# A helical minibinder on the surface of VapC

The surface this binder covered on ribonuclease VapC, from Planctomycetota, was built mostly of helices and their adjoining loops, with leucines and a tryptophan lying among charged side chains. The 72-residue minibinder laid its first helix across that surface, while its third helix touched one edge. All structures here were computed, and the binding outcomes were derived from those models rather than measured.

Target sequence: MIVVDAGVALKWLLPEDGAEAARDLLAGGNPLLMPSVAGVEVPGAVLRKLRAGLLDEAEAKQCIALWDDLLRENVRVVSVEELLDSAVRIAISCSHPLIDCLYVAAAAKLGAPLVTADAELQGRCKRAHKRIVLLGAAVPH

Starting binder: MSRREAYRARNRRILLRLLLLQLFHYAFQNGLDEYRDILPEFERRGREDGYSPEEIQETYEETMAEIEELAQ

Predicted complex (target, then binder):
């Protein structure tokens, strides 16, 4: 089981650096998990790219349709409600935004690694969860 | 079929769709016309990744139909 954040999932859908490493996670045999907040975060980022002119409308709709399928078939989802108390404690302890701490809370709850492309999240939240791994680094066994 | 094998099979199918999406992004960024201009590259990349011609054609057709439906 590996928890991934929204930034990693966006690399599946958008033309961003690190897409190959993100695709390798999806091609692997380990089930992927995300908090349900990802259901809003990922389309929100896609729509922001559309408004900035970095995608056309067809691309943005295709990204969102594929994201709906990924959530239904390819990742496991944990509700924000199940994570919120723990995420609040982590956000206070690490002085880090609550939304990101939902992902840390999911990883801690499952005893699983969190894979992120966000080095600041890793640095700030390692005190709450030791297994925060940068995308492209080897995941500890 | 084990849970891990079923998981890989579902992920294998979505990965081909994601490949096609990345080629659509490439076309947009480079001012290329229409999704049809990318089909030869999609076929080449899909075969390199071990997909059958049938899987490649089916994915392309389903994606084009979905794009047309979403445009309405």
């Amino acid at each position: 089981m590996i928890v991934v954040d929204a930034g990693v999932a966006l690399k599946w859908l958008l033309p961003e650096d690190g897409a190959e490493a993100a695709r390798d996670l999806l091609a692997g045999g380990n089930p992927l998990l995300m908090p349900s907040v990802a259901g809003v975060e990922v389309p929100g980022a896609v729509l922001r790219k559309l408004r900035a002119g970095l995608l056309d409308e067809a691309e943005a709709k295709q990204c969102i349709a594929l994201w709906d399928d990924l959530l239904r078939e390819n990742v496991r989802v944990v509700s924000v409600e199940e994570l919120l108390d723990s995420a609040v404690r982590i956000a206070i302890s690490c002085s880090h935004p609550l939304i990101d701490c939902l992902y840390v809370a999911a990883a801690a709850k499952l005893g699983a690694p969190l894979v992120t492309a966000d080095a600041e999240l890793q640095g700030r939240c390692k005190r709450a969860h030791k297994r925060i791994v940068l995308l492209g680094a080897a995941v500890p066994h | 079929m084990s849970r891990r094998e079923a998981y890989r099979a579902r992920n294998r199918r979505i990965l081909l769709r994601l490949l096609l999406l990345q080629l659509f992004h490439y076309a947009f960024q480079n001012g290329l016309d229409e999704y049809r201009d990318i089909l030869p590259e999609f076929e080449r990349r899909g075969r390199e990744d071990g997909y059958s011609p049938e899987e490649i054609q089916e994915t392309y057709e389903e994606t084009m139909a979905e794009i047309e439906e979403l445009a309405q």

Each variant was built from, and compared with, the best design so far: the current lead.

## The edges of the site

The Phe24→Tyr and Glu66→Pro variant was predicted to bind more weakly than the starting design. In the first helix, Tyr24 pressed more closely on the target's Glu59, but the binder's Leu70 lost its backbone hydrogen bond to the target's Lys61. Proline may have disturbed the third helix, though the two mutations could not be separated.

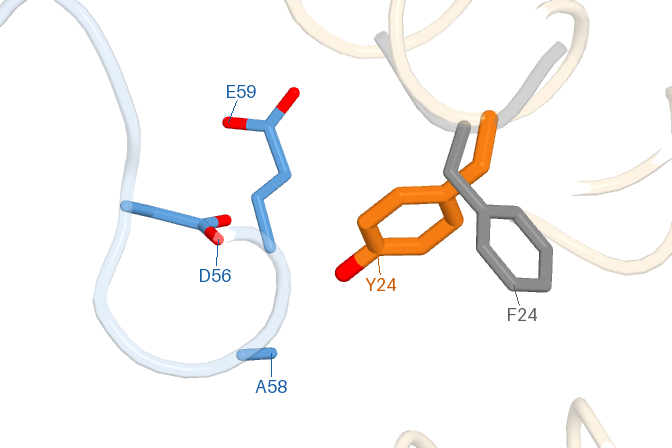
Phe24→Tyr near the target's Asp56, Ala58 and Glu59, with the old side chain gray, the new one orange and target residues blue. Dashes in these pictures mark polar contacts in a single prediction; the description keeps to bonds found in a majority of the models.

Arg4→Lys with Ala27→Leu brought a predicted gain and became the current lead. Arg4 had only grazed the target's Gly29 and Asn30, whereas Lys4 settled against Gly29. Position 27 made no lasting target contact either way. Leucine might have helped within the binder, but neither mutation was tested alone.

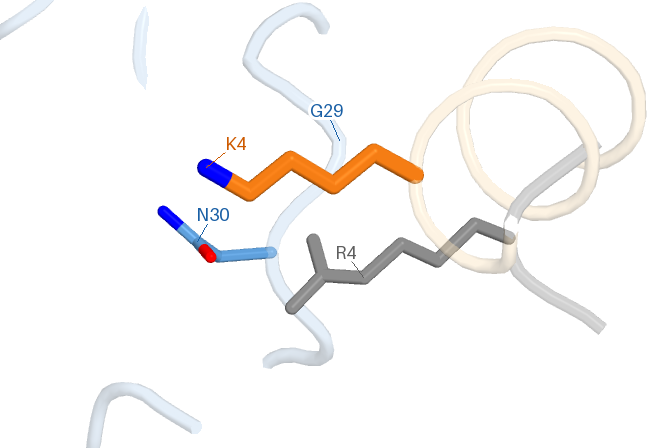
Arg4→Lys beside the target's Gly29 and Asn30.

## Along the first helix

The verdict on His25→Tyr was sharply reduced predicted binding. Histidine had bridged two parts of the target, hydrogen bonding to the Leu13 backbone and the Glu59 side chain. Tyrosine still lay against the target's Leu14, Pro15 and Glu59, but traded those bonds for one to the Glu59 backbone. The larger ring probably suited this polar niche less well.

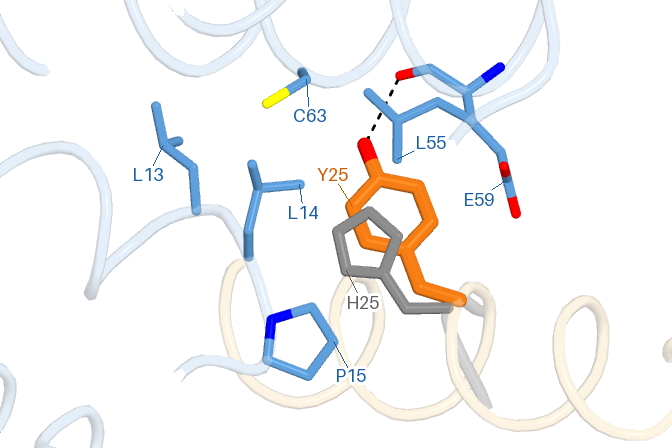
His25→Tyr among the target's Leu13, Leu14, Pro15 and Glu59.

The Leu15→Asn and Arg17→Lys variant was modelled as a far weaker binder than the current lead. Leu15 had covered the target's Leu26 and Ala27, and the polar asparagine gave up Ala27. Arg17 had rested on the target's Leu66 and formed a salt bridge with its Asp69; the shorter lysine lost the bridge despite keeping the charge. Either loss could have mattered.

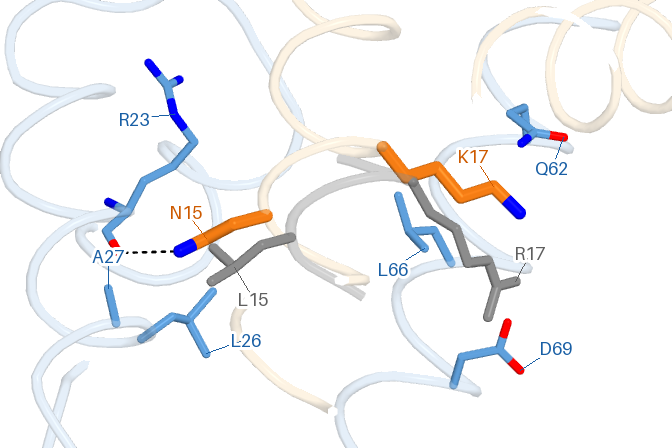
Leu15→Asn and Arg17→Lys with the target's Arg23, Leu26, Ala27, Leu66 and Asp69.

## The flanks

Glu66→Phe, in the third helix, came out about neutral in the prediction and was not kept. It removed a negative charge near the target's Asp69 and laid a ring against the target's Lys61, Gln62 and Ala65. However, the binder's Leu70 lost its backbone bond to Lys61, so gains and losses may have cancelled.

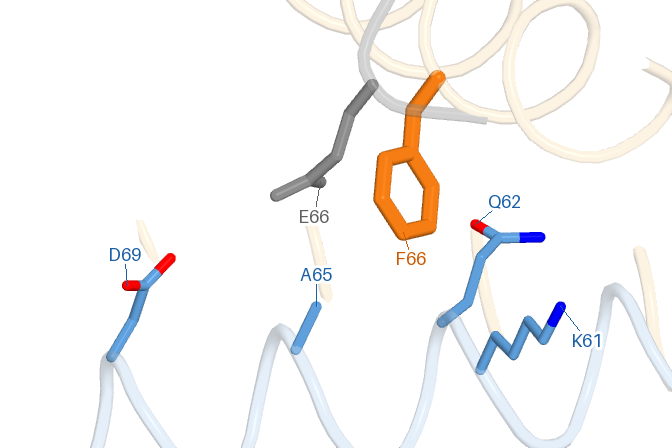
Glu66→Phe beside the target's Lys61, Gln62, Ala65 and Asp69.

The verdict on Tyr7→Gly with Leu19→Glu was much poorer predicted binding. Tyr7 had covered the target's loop from Gly29 to Pro31 and hydrogen bonded to its Asn74 backbone. Glycine, which also tends to loosen helices, held no steady contact. Glu19 gained a salt bridge to the target's Arg23, but the pair still fared badly.

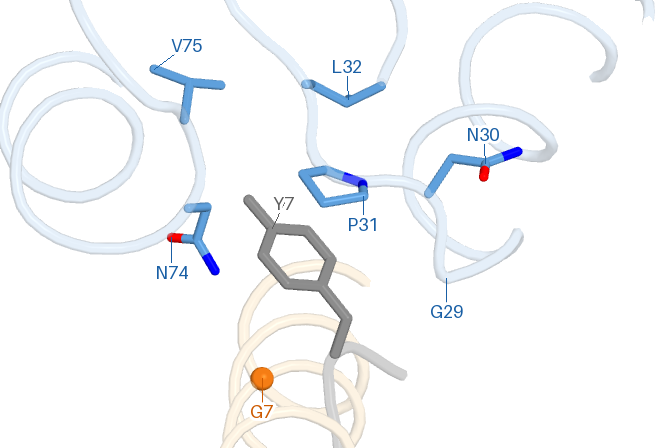
Tyr7→Gly by the target's Gly29, Asn30, Pro31 and Asn74.

## The binding face and its border

The Leu15→Asp variant was predicted to bind far more weakly than the current lead. No reliable binding arrangement emerged, so there were no new contacts to read. A charged carboxylate was probably a poor substitute for leucine against the target's nonpolar Leu26 and Ala27.

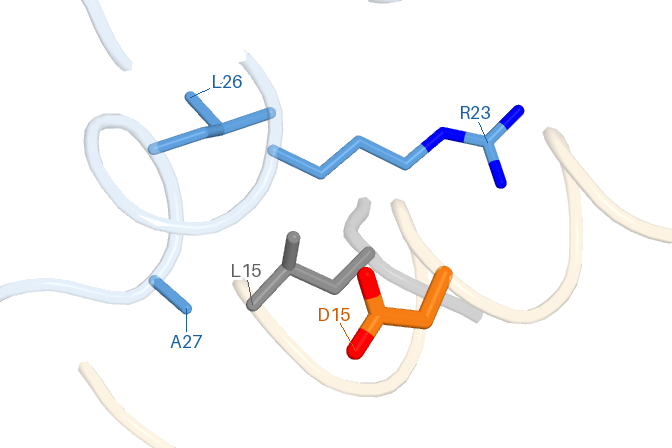
Leu15→Asp with the target's Arg23, Leu26 and Ala27.

Gln29→Phe produced a large predicted loss. Glutamine had only brushed the target's Pro15, and phenylalanine only brushed its Leu54. Further back along the helix, the binder's Gln22 lost its hydrogen bonds to the backbone of the target's Trp12 and Leu14, suggesting that the cost was indirect.

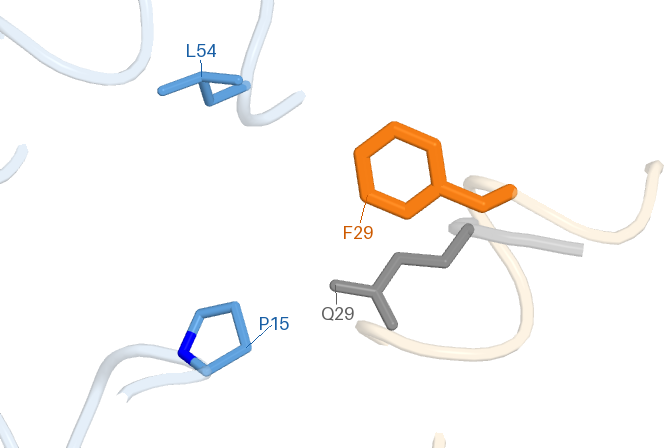
Gln29→Phe near the target's Pro15 and Leu54.

The verdict on Phe24→Tyr alone was greatly reduced predicted binding. Tyrosine again turned a glancing contact with the target's Glu59 into a closer one, and the binder's Leu70 again lost its bond to the target's Lys61. That loss therefore needed no proline. It hardly explained the large drop, though, since Glu66→Phe had lost the same bond without a clear penalty.

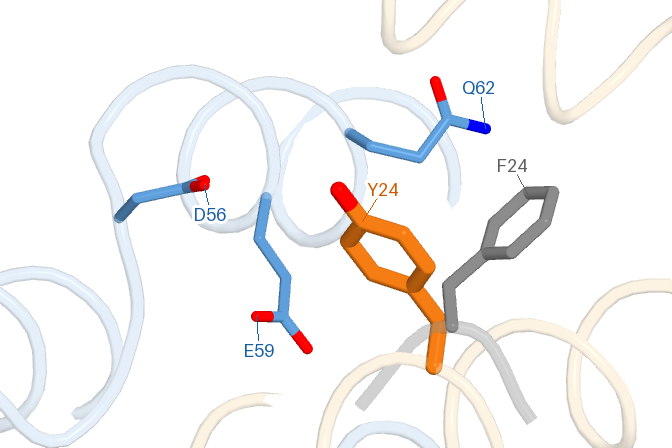
Phe24→Tyr beside the target's Asp56, Glu59 and Gln62.

## The middle of the interface

The Arg17→Gln and Leu18→Glu variant was expected to be a much weaker binder than the current lead, and the model could not place it with confidence. Glutamine could not reproduce arginine's salt bridge to the target's Asp69, and glutamate put a charge where leucine had met the target's Trp12. Both were plausible causes.

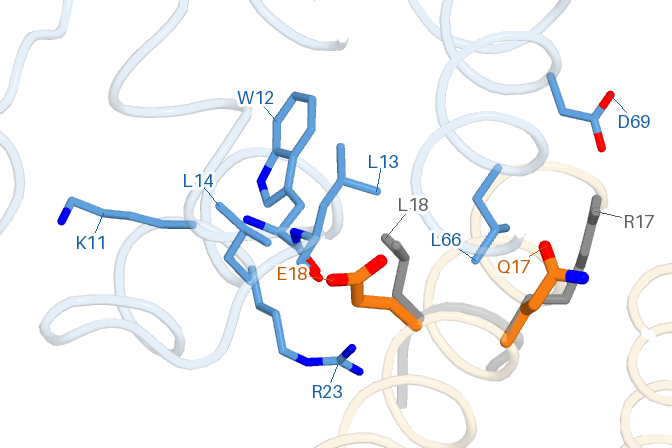
Leu18→Glu and Arg17→Gln, with the variant laid onto the earlier design's pose near the target's Trp12, Leu66 and Asp69.

Leu21→Tyr registered a large computed loss. Tyrosine retained leucine's contacts with the target's Leu13, Gln62, Cys63 and Leu66, and added a hydrogen bond to its Glu59 backbone. But the binder's Gln22 and His25 lost their bonds to the backbone of the target's Leu14 and Leu13, respectively. The ring was probably too bulky to leave its neighbours seated.

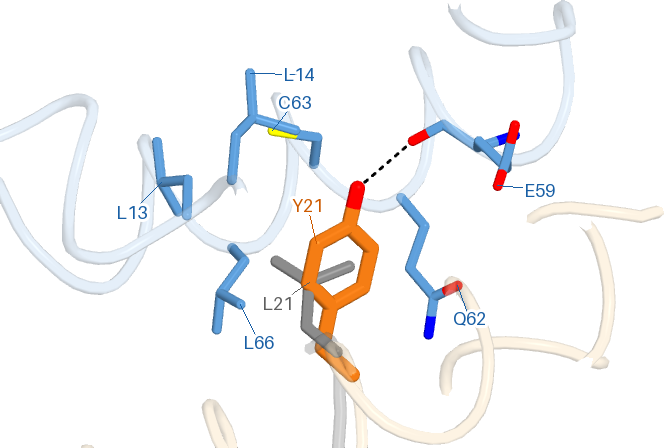
Leu21→Tyr among the target's Leu13, Glu59, Gln62, Cys63 and Leu66.

The verdict on Leu19→Phe with Ile67→Leu was reduced predicted binding. Position 19 still only skimmed the target's Arg23, and position 67, in the third helix, still leaned on its Gln62. The binder's Ile14 lost touch with the target's Leu66, but such small shifts offered no clear explanation.

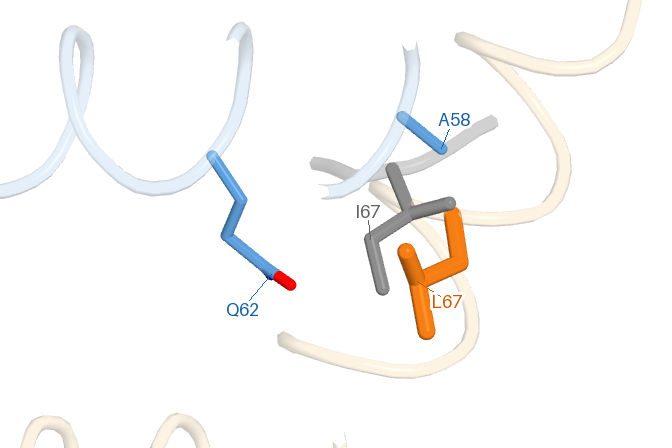
Ile67→Leu next to the target's Ala58 and Gln62.

## Toward the binder's N-terminus

The Leu15→Met variant was predicted to bind less well than the current lead. Methionine kept contact with the target's Leu26 and Ala27, but the backbone hydrogen bond to its Arg23 disappeared, as did two bonds from the binder's Gln22 to the target backbone. The penalty was milder than with aspartate, suggesting that nonpolar character mattered here, and leucine's branched shape too.

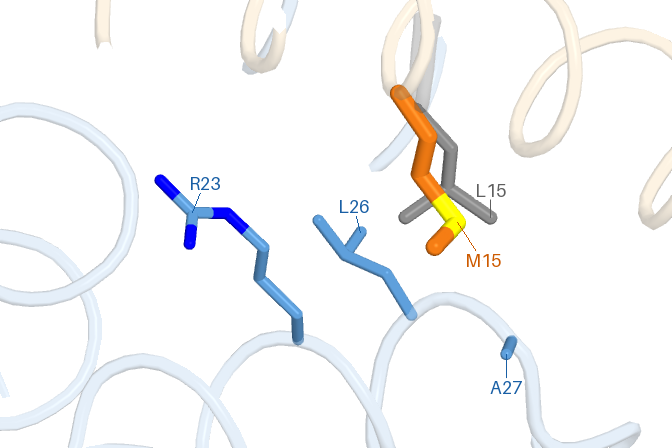
Leu15→Met against the target's Arg23, Leu26 and Ala27.

Tyr7→Val gave a predicted gain and became the current lead. Valine kept contact with the target's Gly29 and Pro31 while giving up Asn30 and the hydrogen bond to the Asn74 backbone. That bond was apparently dispensable, and a compact side chain seemed enough for this loop, although the contacts did not show why it did better.

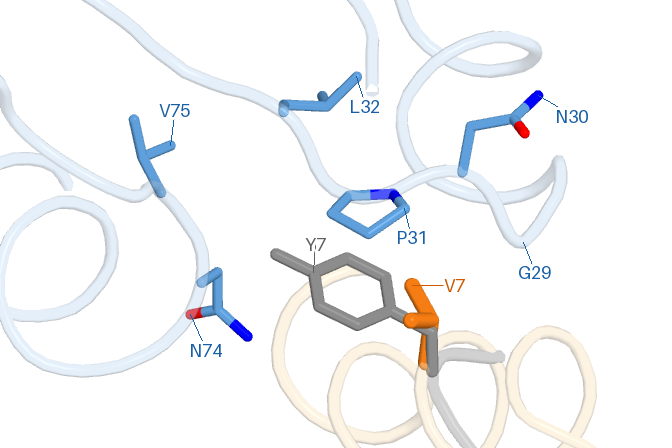
Tyr7→Val by the target's Gly29, Asn30, Pro31 and Asn74.

## Around the target's Glu59 and Leu70

The verdict on His25→Tyr with Glu66→Phe was far lower predicted binding. Phe66 lay against the target's Gln62 and Ala65. This time Tyr25 kept the hydrogen bond to the target's Leu13 backbone, but it lost contact with Glu59. The earlier single mutations pointed to tyrosine as the likelier cause.

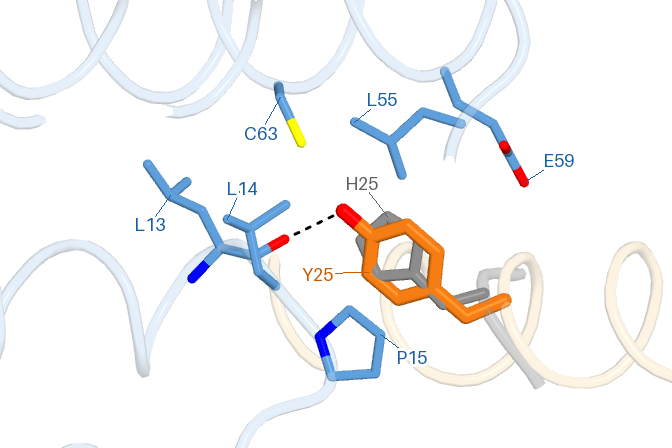
His25→Tyr with the target's Leu13, Leu14, Pro15 and Glu59.

The His25→Tyr variant of the valine-bearing lead was also modelled as a far weaker binder, with no change at position 66. Tyrosine touched the target's Leu14 and Pro15 but made neither of histidine's hydrogen bonds. Every Tyr25 variant lacked the bond to the target's Glu59 side chain, making that a likely part of histidine's value.

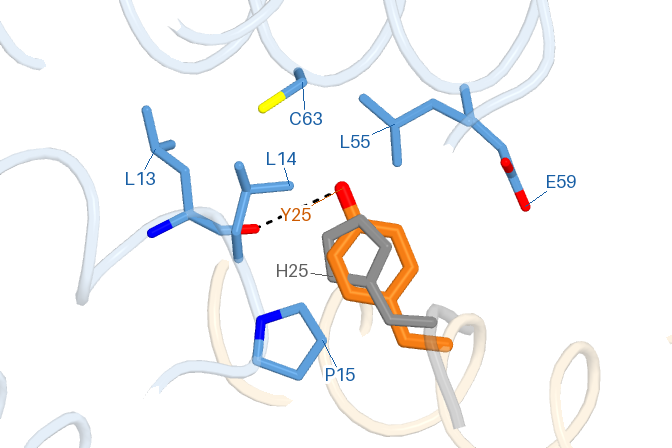
His25→Tyr alone, near the target's Leu14, Pro15 and Glu59.

Ile14→Arg with Glu66→Leu led to a large predicted loss and no trustworthy model of the complex. Ile14 had nestled against the target's Leu70 and Asn74, while Glu66 had scarcely reached its Ala65. A long, charged arginine in that snug position was the more plausible problem, though it was never tested alone.

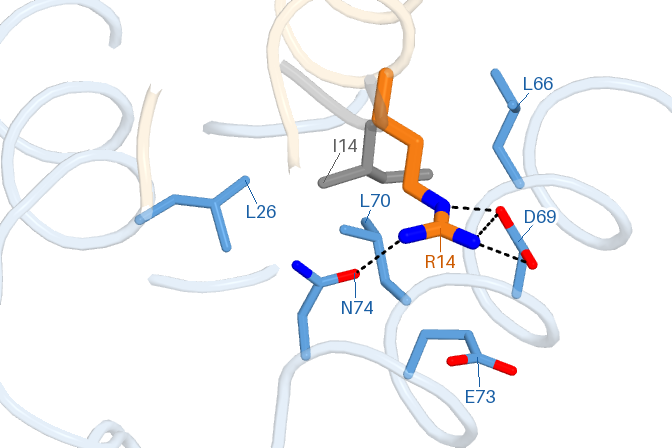
Ile14→Arg among the target's Leu26, Leu66, Leu70 and Asn74.

The verdict on Phe28→Lys with Leu70→Ala was reduced predicted binding. Phe28 had rested on the target's Asp56 and Glu59, and lysine formed salt bridges with both. Meanwhile, the binder's His25 lost its bond to Glu59, perhaps through competition, and Ala70 lacked leucine's backbone bond to the target's Lys61. The new charge pairs apparently did not compensate.

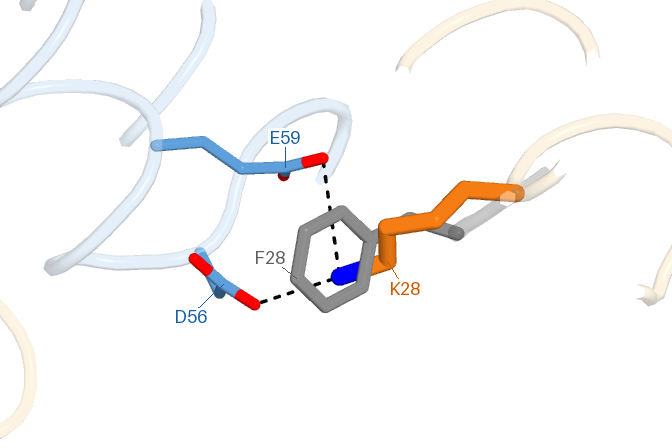
Phe28→Lys beside the target's Asp56 and Glu59.

## What this surface asks of a binder

The best design carried Arg4→Lys, Tyr7→Val and Ala27→Leu. It had a confidently modelled interface and was predicted to bind far better than the starting design.

Final binder: MSRKEAVRARNRRILLRLLLLQLFHYLFQNGLDEYRDILPEFERRGREDGYSPEEIQETYEETMAEIEELAQ

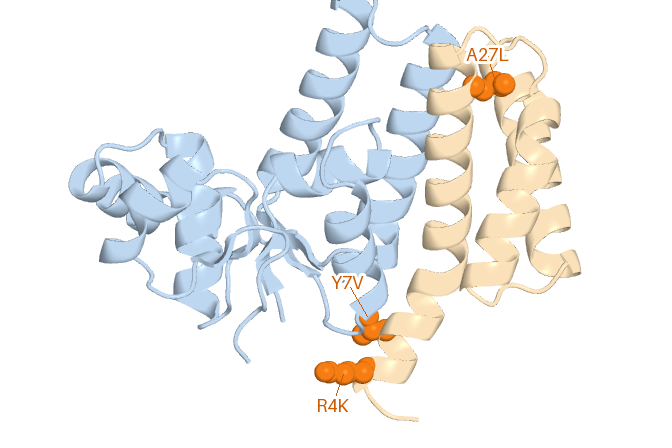
The final complex, with the target pale blue, the binder pale orange and side chains that differ from the start as orange spheres.

The predictions favored a nonpolar stripe along the binder's first helix: Ile14 against the target's Leu70, Leu15 over Leu26 and Ala27, Leu18 on Trp12, and Leu21 between Leu13 and Leu66. Beside it, they favored polar groups with specific partners: Arg17 for the target's Asp69, Gln22 for the backbone around Trp12, and His25 bridging Leu13 and Glu59. The cases for Ile14, Arg17 and Leu18 rested on paired mutations, and that for Gln22 on contacts alone.

At the margin, the models preferred a compact valine at binder position 7, along with Lys4 and Leu27 as a pair, while position 66 tolerated phenylalanine. They argued against charges in the stripe, tyrosine at binder positions 21, 24 or 25, and phenylalanine at 29. Above all, they favored preserving the central fit over adding a salt bridge or hydrogen bond at its expense.